# Reshaping a minibinder's interface with a bacterial PIN domain protein

The starting design is a helical minibinder of 75 residues, modelled against a bacterial PIN domain-containing protein. All structures and binding effects here come from computation, so they are plausible estimates and not measurements.

Target sequence: MAPKAVRIFLDSNVILSGFISDRGAPRILLDLLSLDLPFLKSLTGRYNIMEIERNLTKKMPGCIPIYKRYLPKLNLEIIALPSGDEIKKYAGTTADKDIPVLVSALKGNADFLVTGDKKDFSHLKEAKIFPFKIASPSEFLAVIPDILKGG

Starting design: EPTLAEILKLIFPVLYEEVMAEFGESDDELIEELEELKEAMEKIGDDDDSEEAAIEAYRKLAKAYRKLRRAARRR

This is the structural model for those sequences.
């Protein structure tokens, strides 16, 4: 049997940073994911896509067509928006703005949440509320050799 | 926290082995270029000053992988 792909959920800031800048760990990660390697599966949420598009509309509206051509190359599975009831289950666990991201990663059965704002989520890892690991882009890239061994 | 150069030196061999496992018989000229990239990556230092060279080698490997995958689909 083929080993199960590691499922990685990309936070909005990772996708946005990798789209905007051709340097740094976010872009390196996005380039890797664009290869559609069998041991990795990339995810994000509809919530995250909406957040990225709001940011681009406000700050760089001319980039929207380019972004829309770029996004499919990432081979993302898009997780549907959480319901109000799904959100309510986690009220009070972290900032309200972060709950839809965390619930989306949970709904997608993510093994990792990859984010540029890791310290915003560090409290949640200690509380063991979510089953996925939280990593920066550089931290995730550093574990890739171990992922292949574990396969 | 590792530098980006250190990270790229860790992931490059993983991607290289995937390329060789999938396409090692496909395009001798391109595979030879990839072997030269692997040797070059092994010599790159682990500090921030090595970042540009490591990124460039990594991107060349990724480009080669896409080219090989595209060629394989036509066969």
């Amino acid at each position: 049997m083929a080993p199960k792909a590691v499922r990685i959920f990309l936070d909005s800031n990772v996708i946005l940073s990798g789209f905007i800048s051709d340097r740094g760990a976010p872009r390196i990660l996005l380039d890797l994911l664009s290869l559609d390697l069998p041991f990795l599966k990339s995810l994000t949420g509809r919530y995250n896509i909406m957040e990225i598009e709001r940011n681009l509309t406000k700050k760089m509206p001319g980039c929207i067509p380019i972004y829309k051509r770029y996004l499919p190359k990432l081979n993302l599975e898009i997780i549907a928006l959480p319901s109000g009831d799904e959100i309510k289950k986690y009220a009070g666990t972290t900032a309200d703005k972060d709950i839809p991201v965390l619930v989306s990663a949970l709904k997608g059965n993510a093994d990792f949440l990859v984010t540029g704002d890791k310290k915003d989520f560090s409290h949640l890892k200690e509380a063991k509320i979510f089953p996925f690991k939280i990593a920066s882009p550089s931290e995730f890239l550093a574990v890739i050799p171990d992922i292949l061994k574990g396969g | 926290e590792p530098t980006l150069a250190e990270i790229l030196k860790l992931i490059f061999p993983v991607l290289y082995e995937e390329v060789m496992a999938e396409f090692g018989e496909s395009d001798d000229e391109l595979i030879e270029e990839l072997e030269e990239l692997k040797e070059a990556m092994e010599k790159i230092g682990d500090d921030d000053d090595s970042e540009e060279a490591a990124i460039e080698a990594y991107r060349k490997l990724a480009k080669a992988y896409r080219k090989l995958r595209r060629a394989a689909r036509r066969r």

The binder presents helices 1 and 3 to the target. Helix 1 makes mostly nonpolar contacts: its L4 lies against target G24 and A25, L8 against target I28, and L15 against target L35, while I7, I11 and V14 follow the target helix bearing L141, I144, P145 and L148.

On helix 3, binder E52 and R59 form salt bridges with target R23 and D31, respectively, and binder Y58 hydrogen-bonds to the target backbone at I28 and L32. Farther along, binder A62, Y65, R66 and R69 gather around target L35.

Each variant is compared with the working design, the best found up to that point.

## V14→N

With V14→N, predicted binding is much weaker. The valine on helix 1 rests against target I144, P145 and L148, whereas the variant cannot be placed reliably on the target. Asparagine's amide probably gives up water here without finding hydrogen-bond partners. V14 stays.

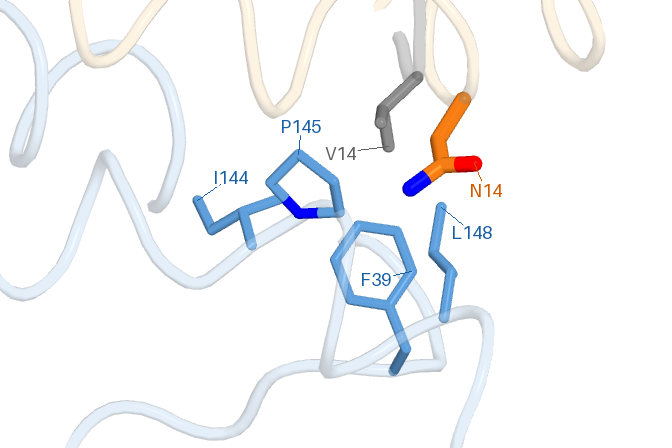
V14→N laid onto the earlier pose, with the old side chain gray, the new one orange, and target F39, I144, P145 and L148 blue. The close-ups each come from a single predicted structure, whose polar contacts are dashed; a bond that most other predictions lack is treated as absent in the text.

## E52→D

E52→D improves predicted binding. The glutamate on helix 3 both leans against target R23 and forms a salt bridge with it; aspartate, one methylene shorter, keeps just the bridge. A less flexible side chain may hold the same charge pair at a smaller entropic cost. D52 enters the working design.

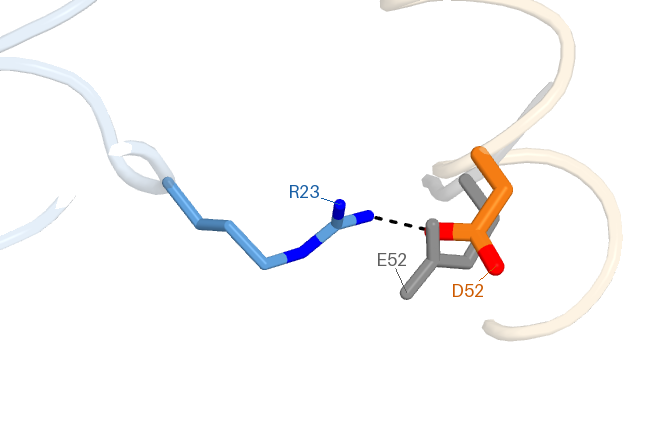
E52→D beside target R23.

## D52→S

D52→S reduces predicted binding. The salt bridge disappears, and serine only grazes target R23. Because serine is also short and polar, the missing negative charge is the likely cause. D52 is retained.

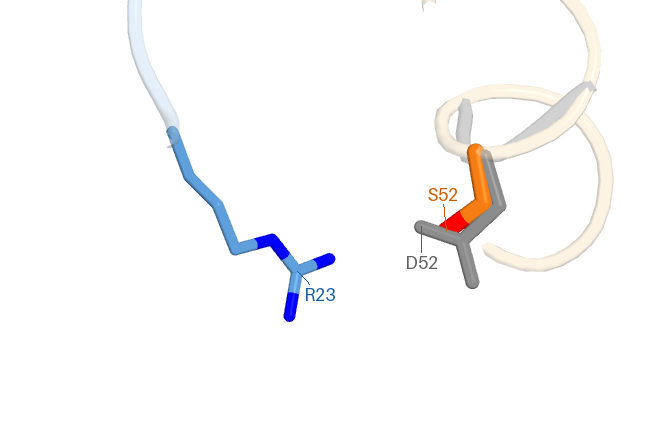
D52→S beside target R23.

## I11→E

For I11→E, predicted binding falls sharply. The isoleucine on helix 1 fits against target L141 and I144, and with glutamate no dependable binding arrangement emerges. Burying a charge among hydrocarbon side chains is costly, which plausibly explains the loss. I11 stays.

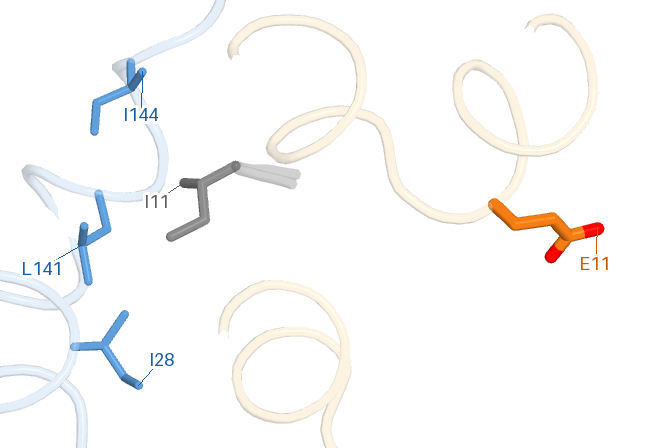
I11→E laid onto the earlier pose, with target I28, L141 and I144.

## R59→Q

R59→Q makes predicted binding much weaker. Despite lying near the positive target R27, this helix 3 arginine pairs with target D31 and hydrogen-bonds to the backbone of target D22. Glutamine, shorter and neutral, hardly reaches either, suggesting that those attractions outweigh the nearby repulsion. R59 is kept.

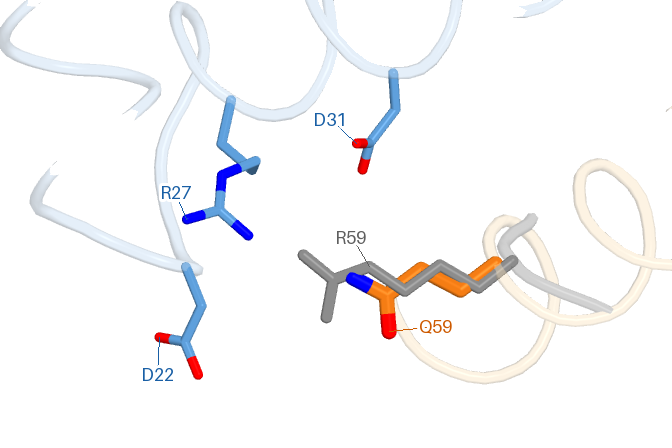
R59→Q with target D22, R27 and D31.

## V14→A/L30→E/D52→A/R69→K

Together, V14→A/L30→E/D52→A/R69→K reduce predicted binding. Binder A14 still meets target P145 but loses F39 and L148. Binder A52 cannot bridge to target R23, and K69 lacks the arginine's hydrogen bonds to the target backbone at L35 and D36. Position 30, on helix 2, has no lasting target contact either way.

Among other shifts, binder R59 loses its bridge to target D31. Removing the charge at 52 is a reasonable suspect given D52→S, but no substitution is isolated. None is carried forward.

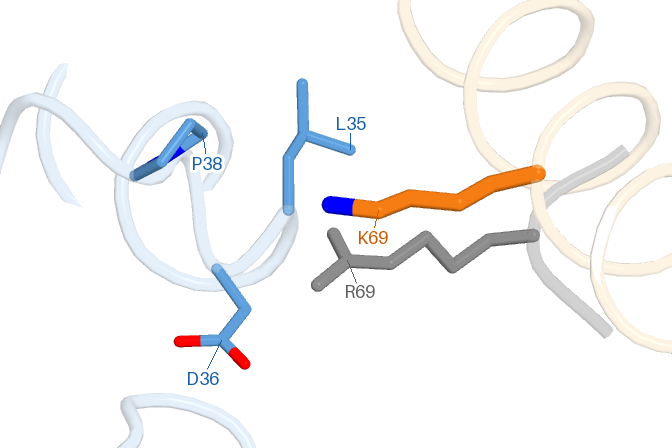
R69→K with target L35, D36 and P38.

## L15→F

Predicted binding is greatly reduced by L15→F. In the working design, this helix 1 leucine nestles against target L35 and L37; the variant has no trustworthy placement. Both side chains are hydrophobic, so the larger, rigid ring probably has the wrong shape for the space. L15 remains.

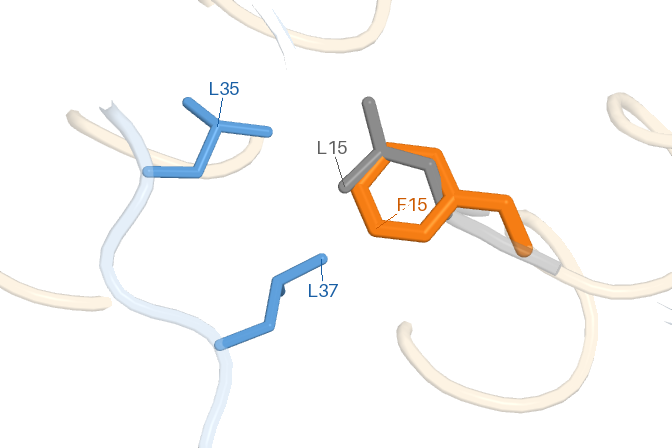
L15→F with target L35 and L37.

## L15→R/E51→L/A62→L/R66→Q

The combination L15→R/E51→L/A62→L/R66→Q gives far weaker predicted binding. Beforehand, binder L15, A62 and R66 all touch target L35, and binder E51 forms a salt bridge with target R23. Afterwards, the complex is too uncertain to read. A charge at 15, crowding at 62, the lost acid at 51 or the shorter side chain at 66 could each contribute. The set is dropped.

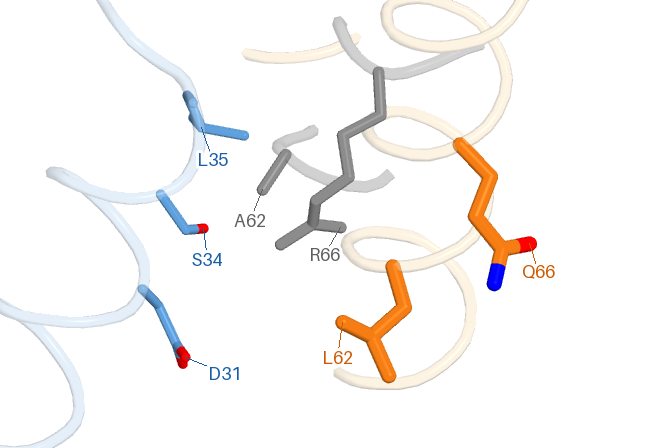
R66→Q and A62→L laid onto the earlier pose, with target D31, S34 and L35.

## E18→Y

With E18→Y, predicted binding is stronger. The glutamate on helix 1 touches target F39, while tyrosine lies against L37 and P38 of the same target loop. An aromatic ring likely suits this nonpolar surface better than a carboxylate does. Binder R69 loses its hydrogen bond to the backbone of target D36, apparently an affordable price. Y18 joins the working design.

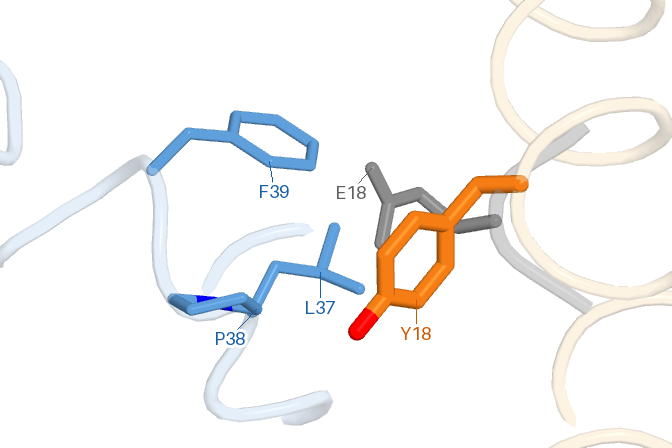
E18→Y with target L37, P38 and F39.

## L8→K

L8→K weakens predicted binding considerably. The leucine on helix 1 contacts target I28, but lysine finds no stable partner. Its neighbours rearrange too: binder L4 leaves target G24 and A25, and binder I7 trades target S138 for I28. A charge facing this nonpolar spot may push the helix out of position. L8 is retained.

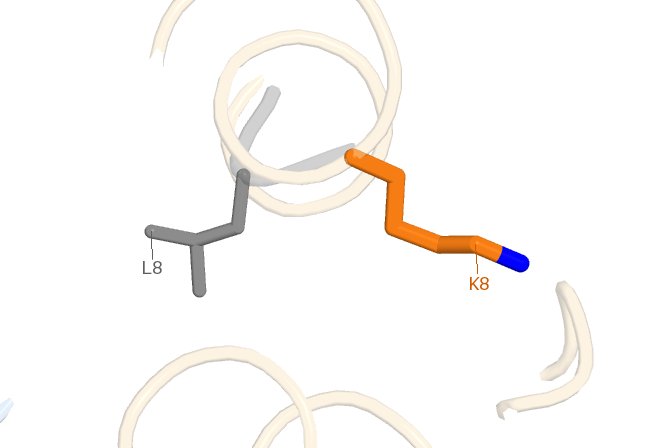
L8→K with the old binder laid onto the new pose and no target residue near enough to draw.

## L10→G

L10→G strengthens predicted binding. Leucine and glycine alike only skim target P145, so the direct contacts do not explain the gain. Elsewhere on helix 1, I11 gains contact with target P145 and V14 with target K149, while L8 loses target I28 and L15 loses target L35. Removing the side chain may let the helix settle differently. G10 is carried forward.

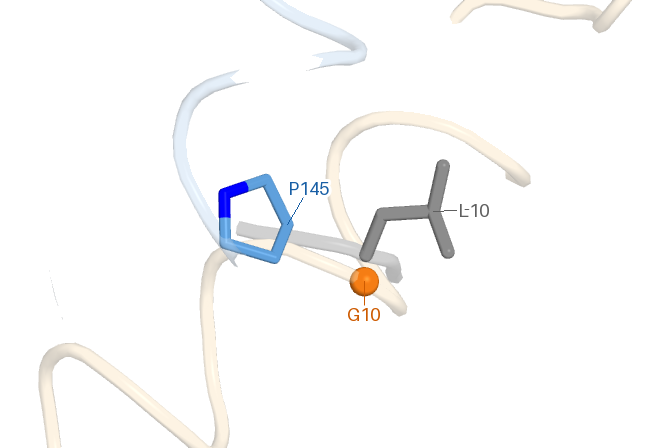
L10→G near target P145.

## R59→K

Predicted binding is weaker with R59→K. Lysine preserves the positive charge but loses both the salt bridge to target D31 and the hydrogen bond to the target's D22 backbone, while staying close to the positive target R23. Arginine's longer reach and branched hydrogen-bonding group seem to matter beyond its charge. R59 stays.

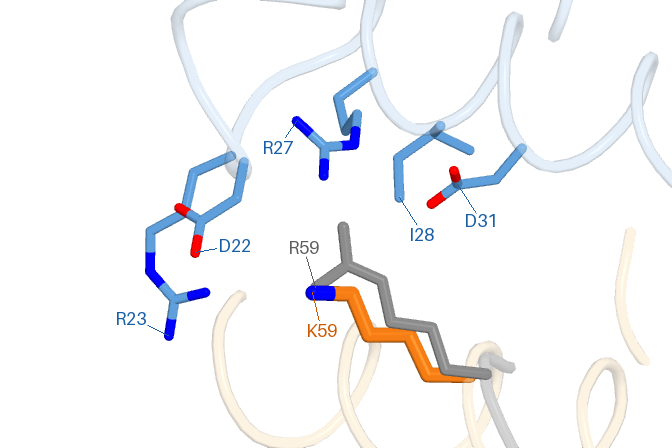
R59→K with target D22, R23, R27, I28 and D31.

## V14→A/E35→K/S50→G/R69→K

V14→A/E35→K/S50→G/R69→K leaves predicted binding about unchanged. Binder A14 keeps target P145 and L148 but not K149, and binder I11 slips off target P145. Binder K69 preserves the hydrogen bond to the target's L35 backbone. Binder positions 35 and 50 make no persistent target contact before or after. The substitutions appear tolerable together, although opposing effects could cancel. The working design stands.

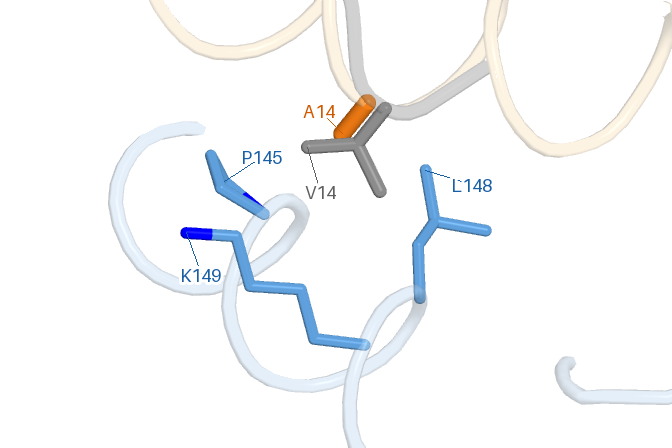
V14→A with target P145, L148 and K149.

## V19→I

After V19→I, predicted binding is essentially the same. Neither side chain at this helix 1 position engages the target consistently, which fits a neutral result. Binder Y58 loses its hydrogen bond to the target's I28 backbone without evident overall cost. V19 is kept.

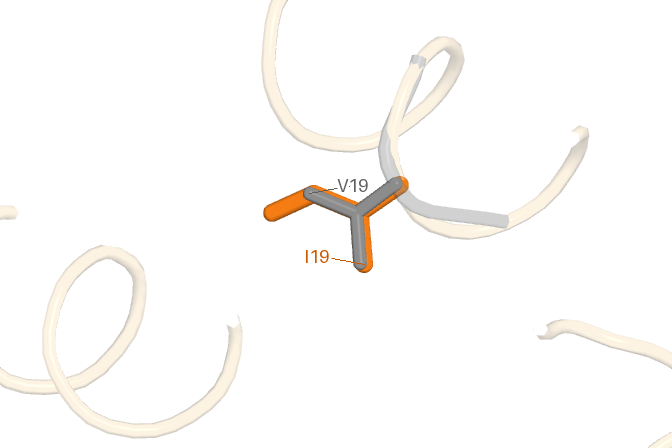
V19→I, with no target residue near enough to draw.

## I11→Q

I11→Q greatly reduces predicted binding. The isoleucine now sits among target L141, I144 and P145, and glutamine leaves the binder without a convincing docked position. Since a neutral amide fares much as glutamate does, the problem probably extends beyond charge to the loss of a well-fitted hydrophobic side chain. I11 remains.

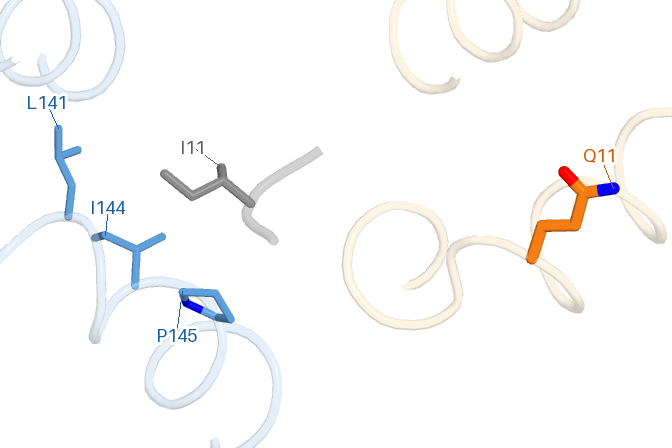
I11→Q laid onto the earlier pose, with target L141, I144 and P145.

## R59→G

R59→G lowers predicted binding. Glycine gives up the interactions with target D22 and D31, and binder I55 leaves target I28. Meanwhile, binder L8 and L15 regain target I28 and L35, respectively. Those contacts may cushion the loss, though it is unclear why glutamine, tried in an earlier design, costs more. R59 is retained.

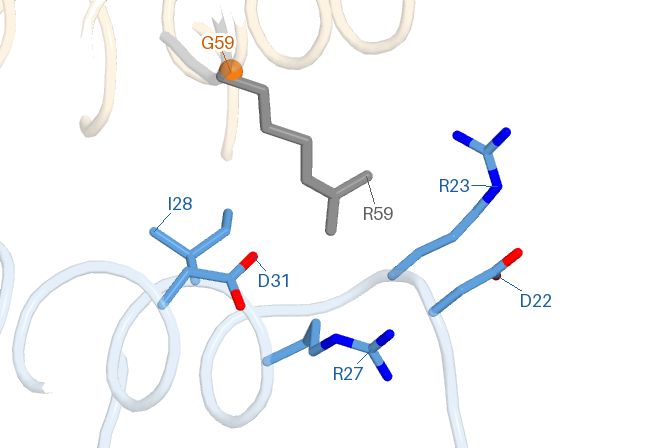
R59→G with target D22, R23, R27, I28 and D31.

## L8→Q

With L8→Q, predicted binding is far weaker. Glutamine actually lies against target I28, which the leucine now only brushes. However, binder I55 and Y58 both lose contact with that residue, including the backbone hydrogen bond from Y58. As with lysine, a polar group here seems to disturb the surrounding interface, so a new contact need not be a useful one. L8 stays.

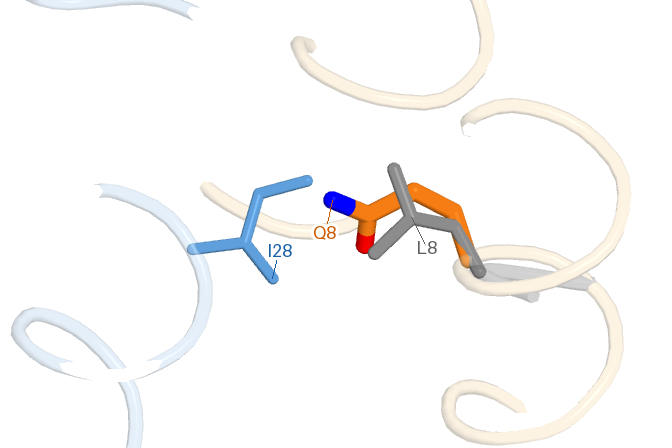
L8→Q beside target I28.

## L8→I/V14→A/A62→V/R69→K

With L8→I/V14→A/A62→V/R69→K, predicted binding is improved. Binder I8 restores nonpolar contact with target I28, and A14 keeps target P145 and L148 while losing K149. Binder V62 and K69 preserve their predecessors' contacts with target L35.

Elsewhere, binder L15 gains target L32 and L35, and R59 settles against target D22, while binder L4 and I55 leave target I28 and I11 leaves target P145. Because V14→A and R69→K also occur in a neutral variant, better fit at 8 or 62 is an appealing explanation, but neither is tested alone. All four are adopted.

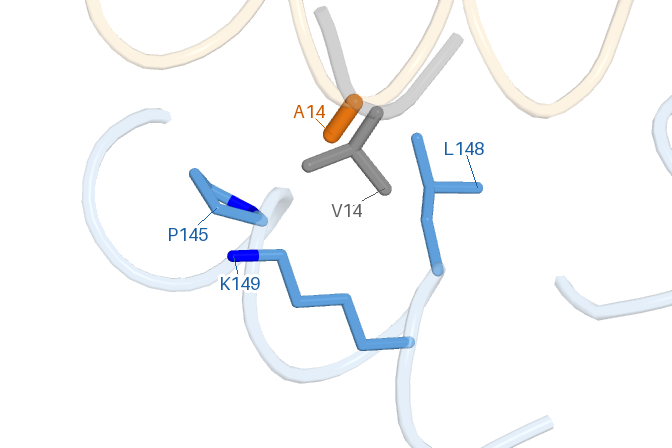
V14→A with target P145, L148 and K149.

## The final design

This last variant is the best overall, with much stronger predicted binding than the start and a confidently modelled interface. It carries L8→I/L10→G/V14→A/E18→Y/E52→D/A62→V/R69→K.

Final design: EPTLAEIIKGIFPALYEYVMAEFGESDDELIEELEELKEAMEKIGDDDDSEDAAIEAYRKLVKAYRKLKRAARRR

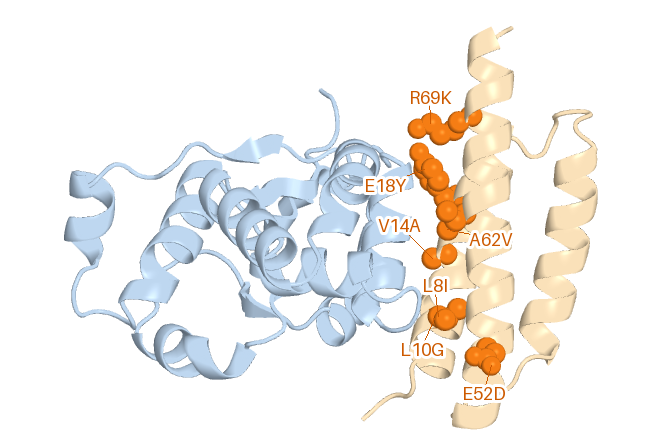
The whole final complex, with the target pale blue, the binder pale orange and side chains that differ from the start as orange spheres.

## What this target wants from a binder

The predictions favor a closely fitted nonpolar face on binder helix 1: isoleucine or leucine at 8 for target I28, isoleucine at 11 for target L141 and I144, and leucine at 15 for target L32 and L35. Position 14 suits a small nonpolar residue, either valine or, in some combinations, alanine. Tyrosine at 18 extends this face over the target's L37–F39 loop. Glycine at 10 is also favored, for less obvious reasons.

On helix 3, they favor an acid at 52 facing target R23, preferably aspartate. At 59, arginine outperforms every replacement tried; it hydrogen-bonds to the target's D22 backbone, and its salt bridge has moved from target D31 to D22 in the final model. Binder Y58 and Y65 meet target I28 and L35, respectively, in both the starting and final designs, but are never substituted. Valine at 62 and lysine at 69 are supported only in combination.

The substitutions to avoid, according to these predictions, are polar or charged side chains at binder positions 8, 11 and 14, a bulky ring at 15, loss of the acid at 52, and replacement of R59, even by another positive residue.